# Replacements in a minibinder against ribosomal protein uL6

The target is large ribosomal subunit protein uL6 from Mycobacterium tuberculosis.

Target sequence: MSRIGKQPIPVPAGVDVTIEGQSISVKGPKGTLGLTVAEPIKVARNDDGAIVVTRPDDERRNRSLHGLSRTLVSNLVTGVTQGYTTKMEIFGVGYRVQLKGSNLEFALGYSHPVVIEAPEGITFAVQAPTKFTVSGIDKQKVGQIAANIRRLRRPDPYKGKGVRYEGEQIRRKVGKTGK

Starting binder sequence: ESEEDKMFRKLGEIKERMKIFLAKENPTETEINDLLLDLLDLAAKFQWGEDTNLEDLDDDDYDELFDNPAFEPILYVQQLLMEAWKEKKKELAQ

Predicted starting complex, target first:
Amino acid sequence: MSRIGKQPIPVPAGVDVTIEGQSISVKGPKGTLGLTVAEPIKVARNDDGAIVVTRPDDERRNRSLHGLSRTLVSNLVTGVTQGYTTKMEIFGVGYRVQLKGSNLEFALGYSHPVVIEAPEGITFAVQAPTKFTVSGIDKQKVGQIAANIRRLRRPDPYKGKGVRYEGEQIRRKVGKTGK
Amino acid sequence: ESEEDKMFRKLGEIKERMKIFLAKENPTETEINDLLLDLLDLAAKFQWGEDTNLEDLDDDDYDELFDNPAFEPILYVQQLLMEAWKEKKKELAQ
């Protein structure tokens, strides 16, 4: 198995980690996050204070659950220290976004403006009438809100009008060989 | 049907299976792990194609996958599933 898959997750100064059974909670400068780790994957701290995510064996299912779980735990630490920001763009003549209090108000070609309220833990910012960001400590929640906003007017494949992620593309991967 | 529409349709199918699982009298860890792996498989196959095998992914691949915002709705469903499973296990233990 890859040495990278077994490497401990460093815990920076200012981050407190609590592990109770399958639940892990991390508290850092930007807030507190937690998750429940799928059985049979286990989470513990080593002598250096780093978080170790382990699997009971190398069975195919356990390798996949381990990879998923390790990445999710790593994202908690990053979230409470650095946070997550999704950068978004708007294309199309007359399509615009503005900050209205804490909310986003969009002009996207509908007969009415569209207002998206900032949920708890989510912060919107507008850098330009066609550029904005969605930020928060919970990576999945930030991503879900960004996806909801993109669906307000998905990119037109012919004219390119709509809302998209900055640098948006999907890459095809053909196994580990022949990439 | 676009590739994105297909992804959300397949995600919807998994979400229906989650409802059935959470309503079961004697749900198992194997069953929820199947759901989790199906969510991960959905994301990986949309990222890298239908011939992608989860067992071939390394930590760098998982990092790449989780950096793609297009698949965050799938991972958010995973998060909701695990919280619901935690609550279901509390009920079964009573």

Every structure and binding outcome described here is computed rather than measured.

## E4Q + W48E

Problem: If E4Q + W48E goes into the starting binder, is the complex more or less stable?

Solution: Less stable, by prediction. Binder Q4 trades salt bridges with target R150 and R154 for a hydrogen bond to R150. Binder position 48 stops packing against target K173 and bonds with G175 and K176. The lost charge pairing may matter, but neither replacement is isolated. The starting binder remains the reference, the best design so far.

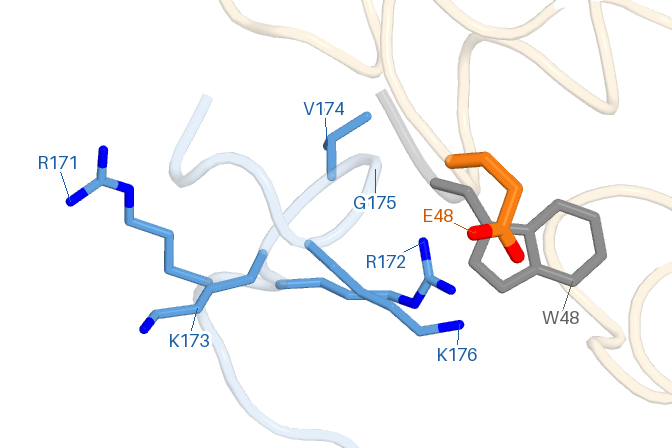
W48E beside target R171 through K176, with the old side chain gray, the new orange and target residues blue. In every panel, a dashed line is a polar contact in that particular model; some don't hold up in repeat predictions, and the text doesn't count them.

## T30D + L40I

Problem: Describe how the T30D + L40I mutant binds compared with the reference.

Solution: It is predicted to bind more tightly. In binder helix 2, D30 forms a salt bridge and backbone hydrogen bond with target R61, which threonine only grazes. Binder I40 keeps target L68 and adds S64. Charge pairing and packing may both help, and both replacements enter the reference.

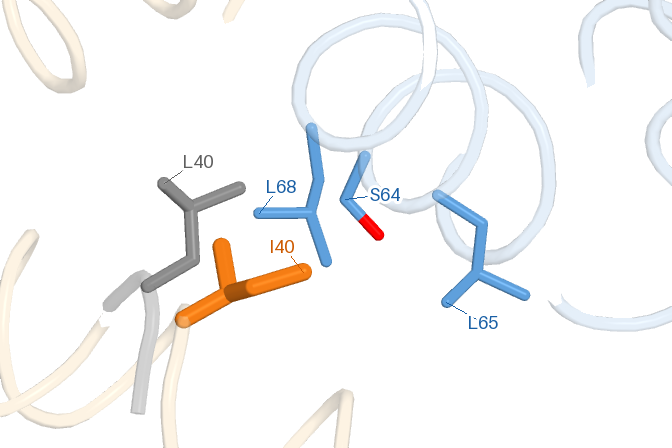
L40I beside target S64, L65 and L68.

## F66L + E72L

Problem: Does F66L + E72L leave the target bound more firmly than the reference does?

Solution: No, far less firmly in the model. Binder L66 retains target L68 and T71, exchanging G67 for L72 and K139. Binder L72 still lies against target K139 and G143 but lacks glutamate's salt bridge to K139 and hydrogen bond to Q140. Neither replacement can be blamed alone, and the pair is dropped.

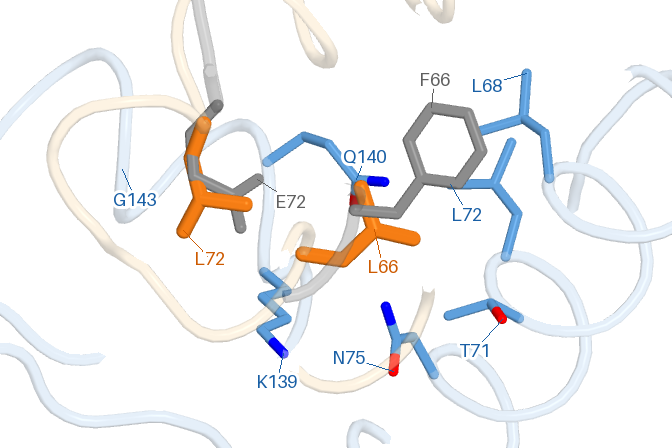
F66L + E72L near target L68, T71, K139 and G143.

## F8Q + P73L

Problem: Would the F8Q + P73L mutant outcompete the reference for the target?

Solution: No, it is expected to lose heavily. In binder helix 1, Q8 gives up phenylalanine's packing against target R151. In helix 4, L73 only brushes target A147, where proline sits closely. Losing this nonpolar packing is a plausible cause, and neither replacement is kept.

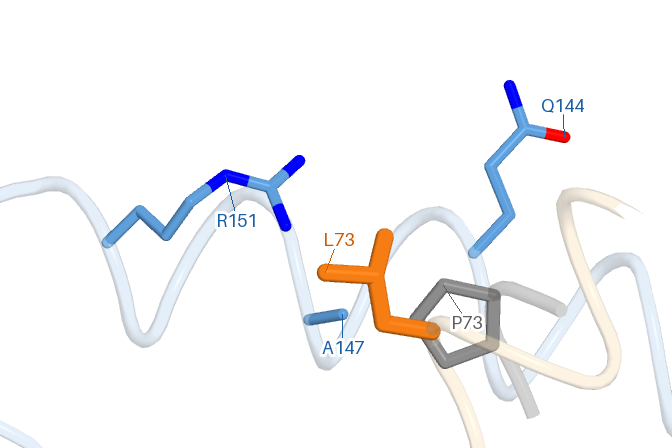
P73L near target Q144, A147 and R151.

## Q78M + E83L

Problem: True or false: the Q78M + E83L mutant binds less tightly than the reference.

Solution: False; predicted binding is roughly equal. In binder helix 4, M78 meets target L68 as glutamine does, while position 83 stays at the fringe near target T36. The added hydrophobicity apparently finds little new surface. The reference stands.

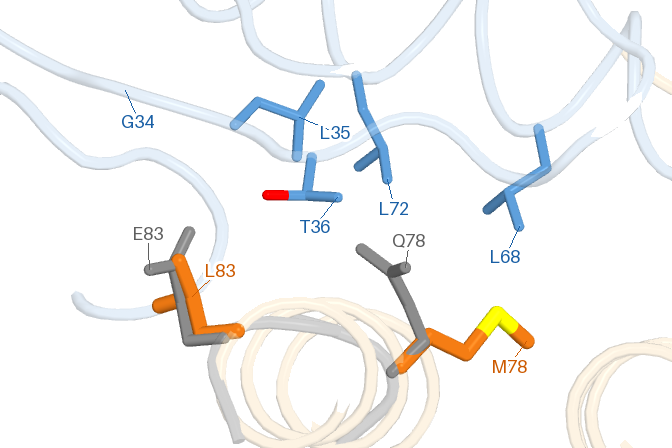
Q78M + E83L near target L35, T36 and L68.

## I32H + D67N

Problem: Can I32H + D67N be regarded as beneficial for engaging the target?

Solution: Yes, slightly, according to the prediction. Neither original residue holds a steady contact, whereas binder H32 in helix 2 rests against target A38 and binder N67 in helix 3 hydrogen-bonds to target K139. Binder D30 loses its bonds to target R61, perhaps limiting the gain. Both replacements join the reference.

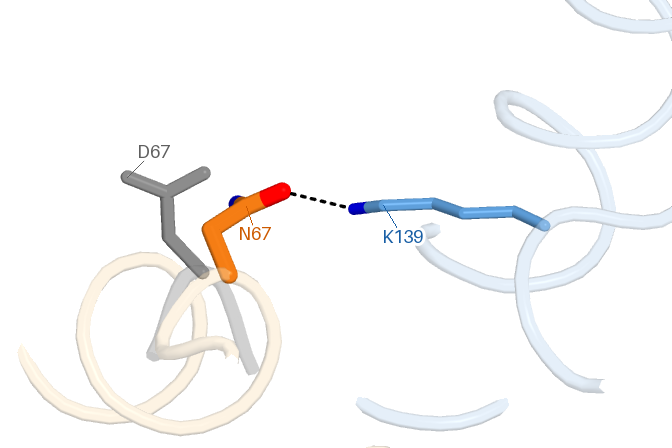
D67N beside target K139.

## F66L + Q78A

Problem: If F66L + Q78A goes into the reference, is the complex more or less stable?

Solution: About equally stable, as modelled. Binder L66 covers target G67, L68 and T71 like phenylalanine, and binder A78 still reaches L68. Smaller side chains seem sufficient here, but the reference is unchanged.

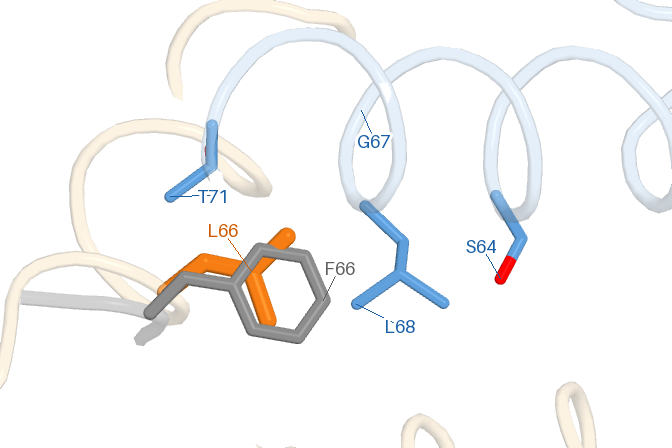
F66L beside target G67, L68 and T71.

## E72L + Q78A

Problem: Describe how the E72L + Q78A mutant binds compared with the reference.

Solution: It is predicted to bind more tightly. Binder L72, in helix 4, sacrifices polar bonds to target K139 and Q140 but stays against K139 and G143, while binder A78 retains target L68. Leucine may suit lysine's hydrocarbon stem and the flat surface at glycine. Yet E72L fares badly alongside F66L, a dependence on context that the contacts do not explain. Both E72L and Q78A are carried forward.

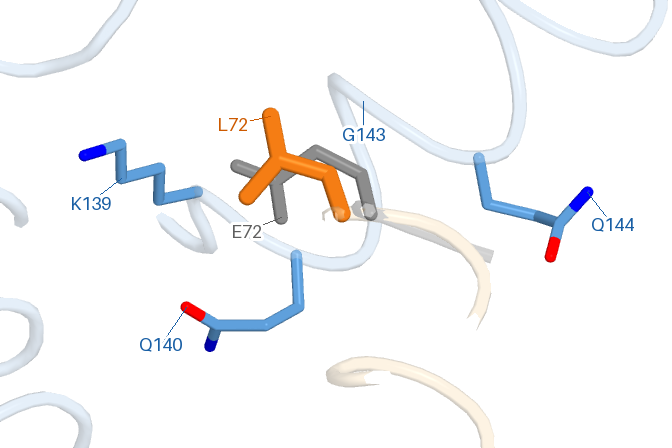
E72L beside target K139, Q140 and G143.

## E55Q + F66Y

Problem: Does E55Q + F66Y give a firmer hold on the target than the reference has?

Solution: No, the computed hold is about as firm. Binder loop residue Q55 preserves contacts with target R60 and R63. Binder Y66 keeps the ring's packing and adds hydrogen bonds to target S64, which may only repay the cost of removing water from its hydroxyl. Neither is adopted.

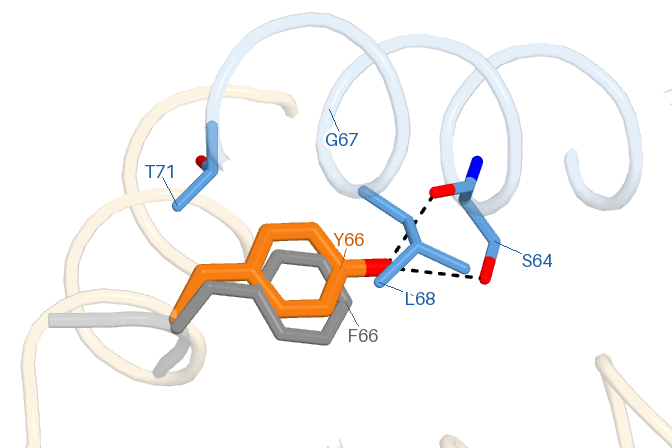
F66Y beside target S64, G67, L68 and T71.

## D59N + L72V

Problem: Would the D59N + L72V mutant outcompete the reference?

Solution: No, it is predicted to lose. In binder helix 3, N59 reduces a salt bridge with target R55 to a hydrogen bond. The shorter binder V72 keeps target G143 but shifts from K139 to Q140. Either change could be responsible, and both are discarded.

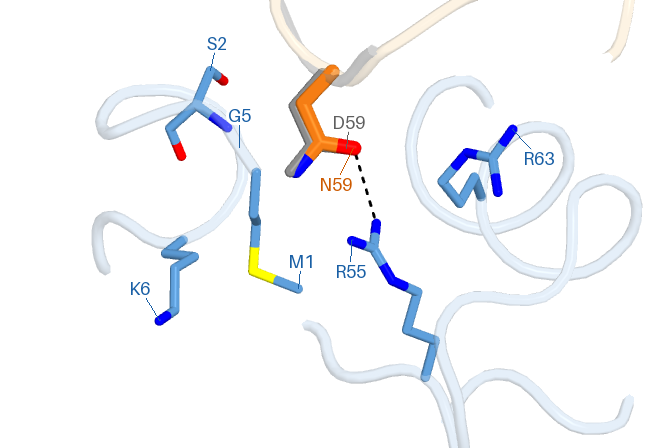
D59N near target M1, S2, G5 and R55.

## D5E + Q79K

Problem: True or false: the D5E + Q79K mutant binds less tightly than the reference.

Solution: False; modelled binding is similar. Binder E5 keeps the salt bridge to target R154 but loses that to R151. Binder K79 replaces hydrogen bonds to target D138 and Q140 with a D138 salt bridge and nearby packing. These changes may cancel, and the reference stays.

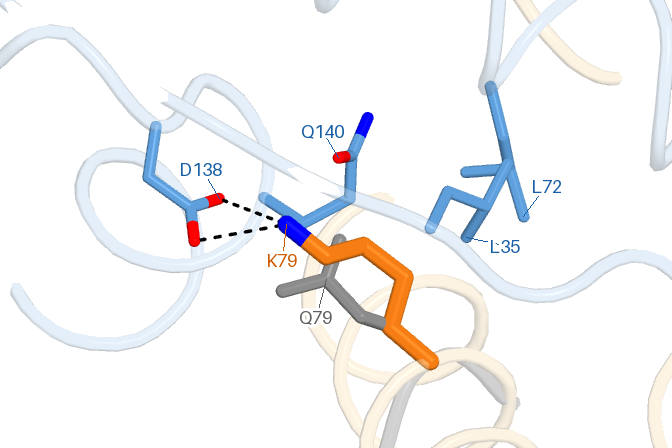
Q79K near target L72, D138 and Q140.

## L37V + W48F

Problem: Can L37V + W48F be regarded as beneficial for engaging the target?

Solution: No, it is predicted to be inconsequential. In binder helix 2, V37 keeps target L65 but loses R61. Binder F48 has no lasting contact, though tryptophan only skims target K173 and V174, so probably little is lost. Neither is retained.

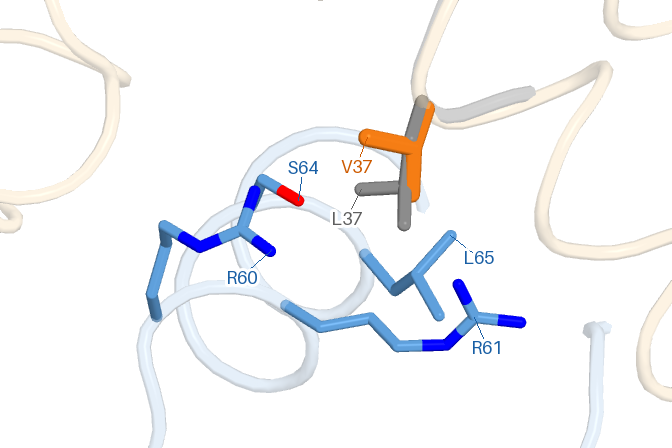
L37V beside target R61, S64 and L65.

## L37A + D58G

Problem: If L37A + D58G goes into the reference, is the complex more or less stable?

Solution: About equally stable, by computation. Binder A37 keeps target R61 but loses L65, suggesting that a full leucine is unnecessary. Binder loop position 58 has no steady partner before or after. The reference stands.

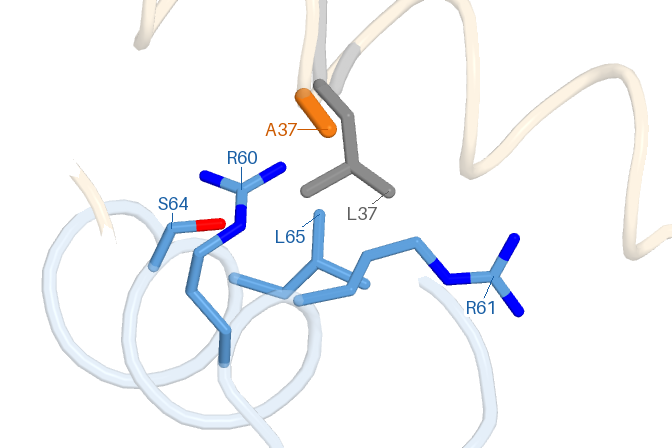
L37A beside target R61, S64 and L65.

## L54P + Y62D

Problem: Describe how the L54P + Y62D mutant binds compared with the reference.

Solution: It is expected to bind much as the reference does. Binder P54 preserves the loop's contact with target R60. Binder D62 loses tyrosine's packing against target R63 and S64 and its hydrogen bond to S64. The contacts do not explain this tolerance. Neither replacement is kept.

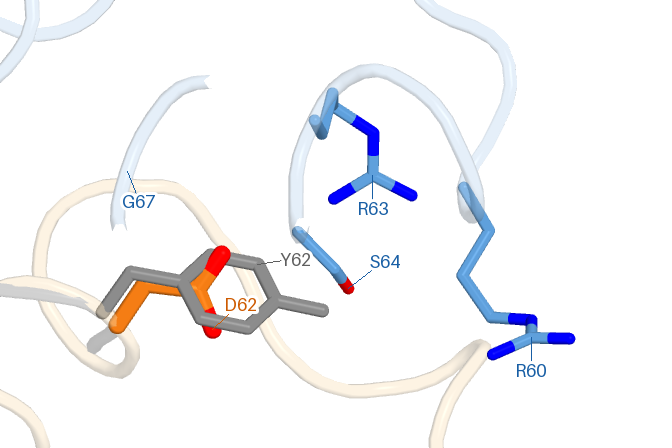
Y62D near target R60, R63 and S64.

## D59Y + E64W

Problem: Does D59Y + E64W leave the target more firmly bound than the reference does?

Solution: No, about as firmly in the prediction. Binder Y59 loses the salt bridge to target R55 but hydrogen-bonds to it and spreads over R3, G5, K6 and H66, possibly compensating. Binder W64 finds no stable partner, where glutamate grazes target K176. The reference is unchanged.

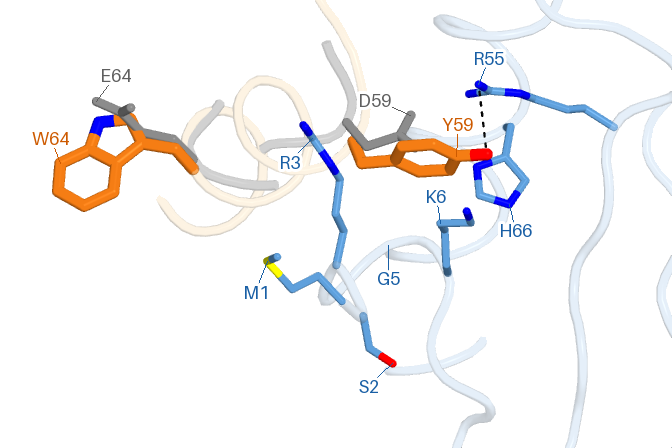
D59Y + E64W with target R3, G5, K6, R55 and H66.

## W48H + D63Y

Problem: Would the W48H + D63Y mutant outcompete the reference?

Solution: Plausibly not; the models look evenly matched. Binder H48 forfeits only marginal contacts, while binder Y63 keeps target I4 and adds G5, apparently too little to matter. Neither is adopted.

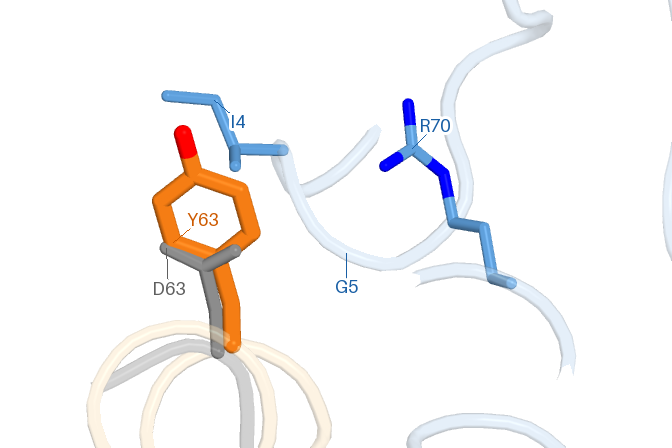
D63Y near target I4, G5 and R70.

## L54P + N67S

Problem: True or false: the L54P + N67S mutant binds less tightly than the reference.

Solution: False; predicted binding is roughly equal. Binder P54 again meets target R60. Binder S67 makes no steady contact, but asparagine in this reference only brushes target T71 and K139, leaving little to lose. The reference stays.

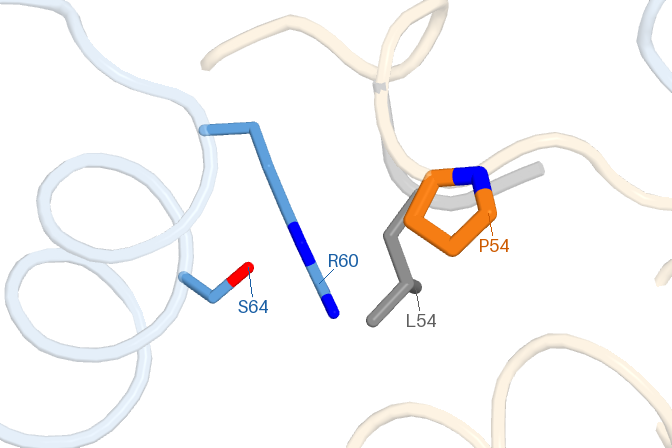
L54P beside target R60 and S64.

## What the target wants from a binder

The best design is the E72L + Q78A mutant, which also carries T30D + I32H + L40I + D67N. It is predicted to bind far better than the start, with a confidently modelled interface.

Final sequence: ESEEDKMFRKLGEIKERMKIFLAKENPTEDEHNDLLLDLIDLAAKFQWGEDTNLEDLDDDDYDELFNNPAFLPILYVAQLLMEAWKEKKKELAQ

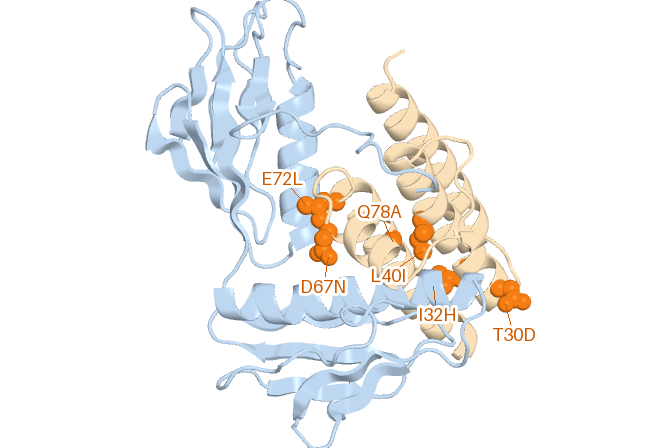
The final complex, with the target pale blue, the binder pale orange and side chains differing from the start as orange spheres.

The predictions favor acidic binder residues facing target arginines: E4 and D5 at R150, R151 and R154, and D59 at R55, where tyrosine is also tolerated. They favor nonpolar packing by binder I40, F66 and A78 around target L68, and by binder L72 against target K139 and G143. Binder Y76 and Q79 add aromatic packing and hydrogen bonds around target Q140.

Because replacements come in pairs, the cautions do too. The predictions disfavor removing the charge at binder position 4 while making 48 acidic, replacing F8 and P73 together, neutralizing D59 while shortening L72, and combining leucines at 66 and 72. Smaller side chains at binder positions 37 and 54 appear acceptable, while extra bulk at 63 or 64 brings no predicted gain.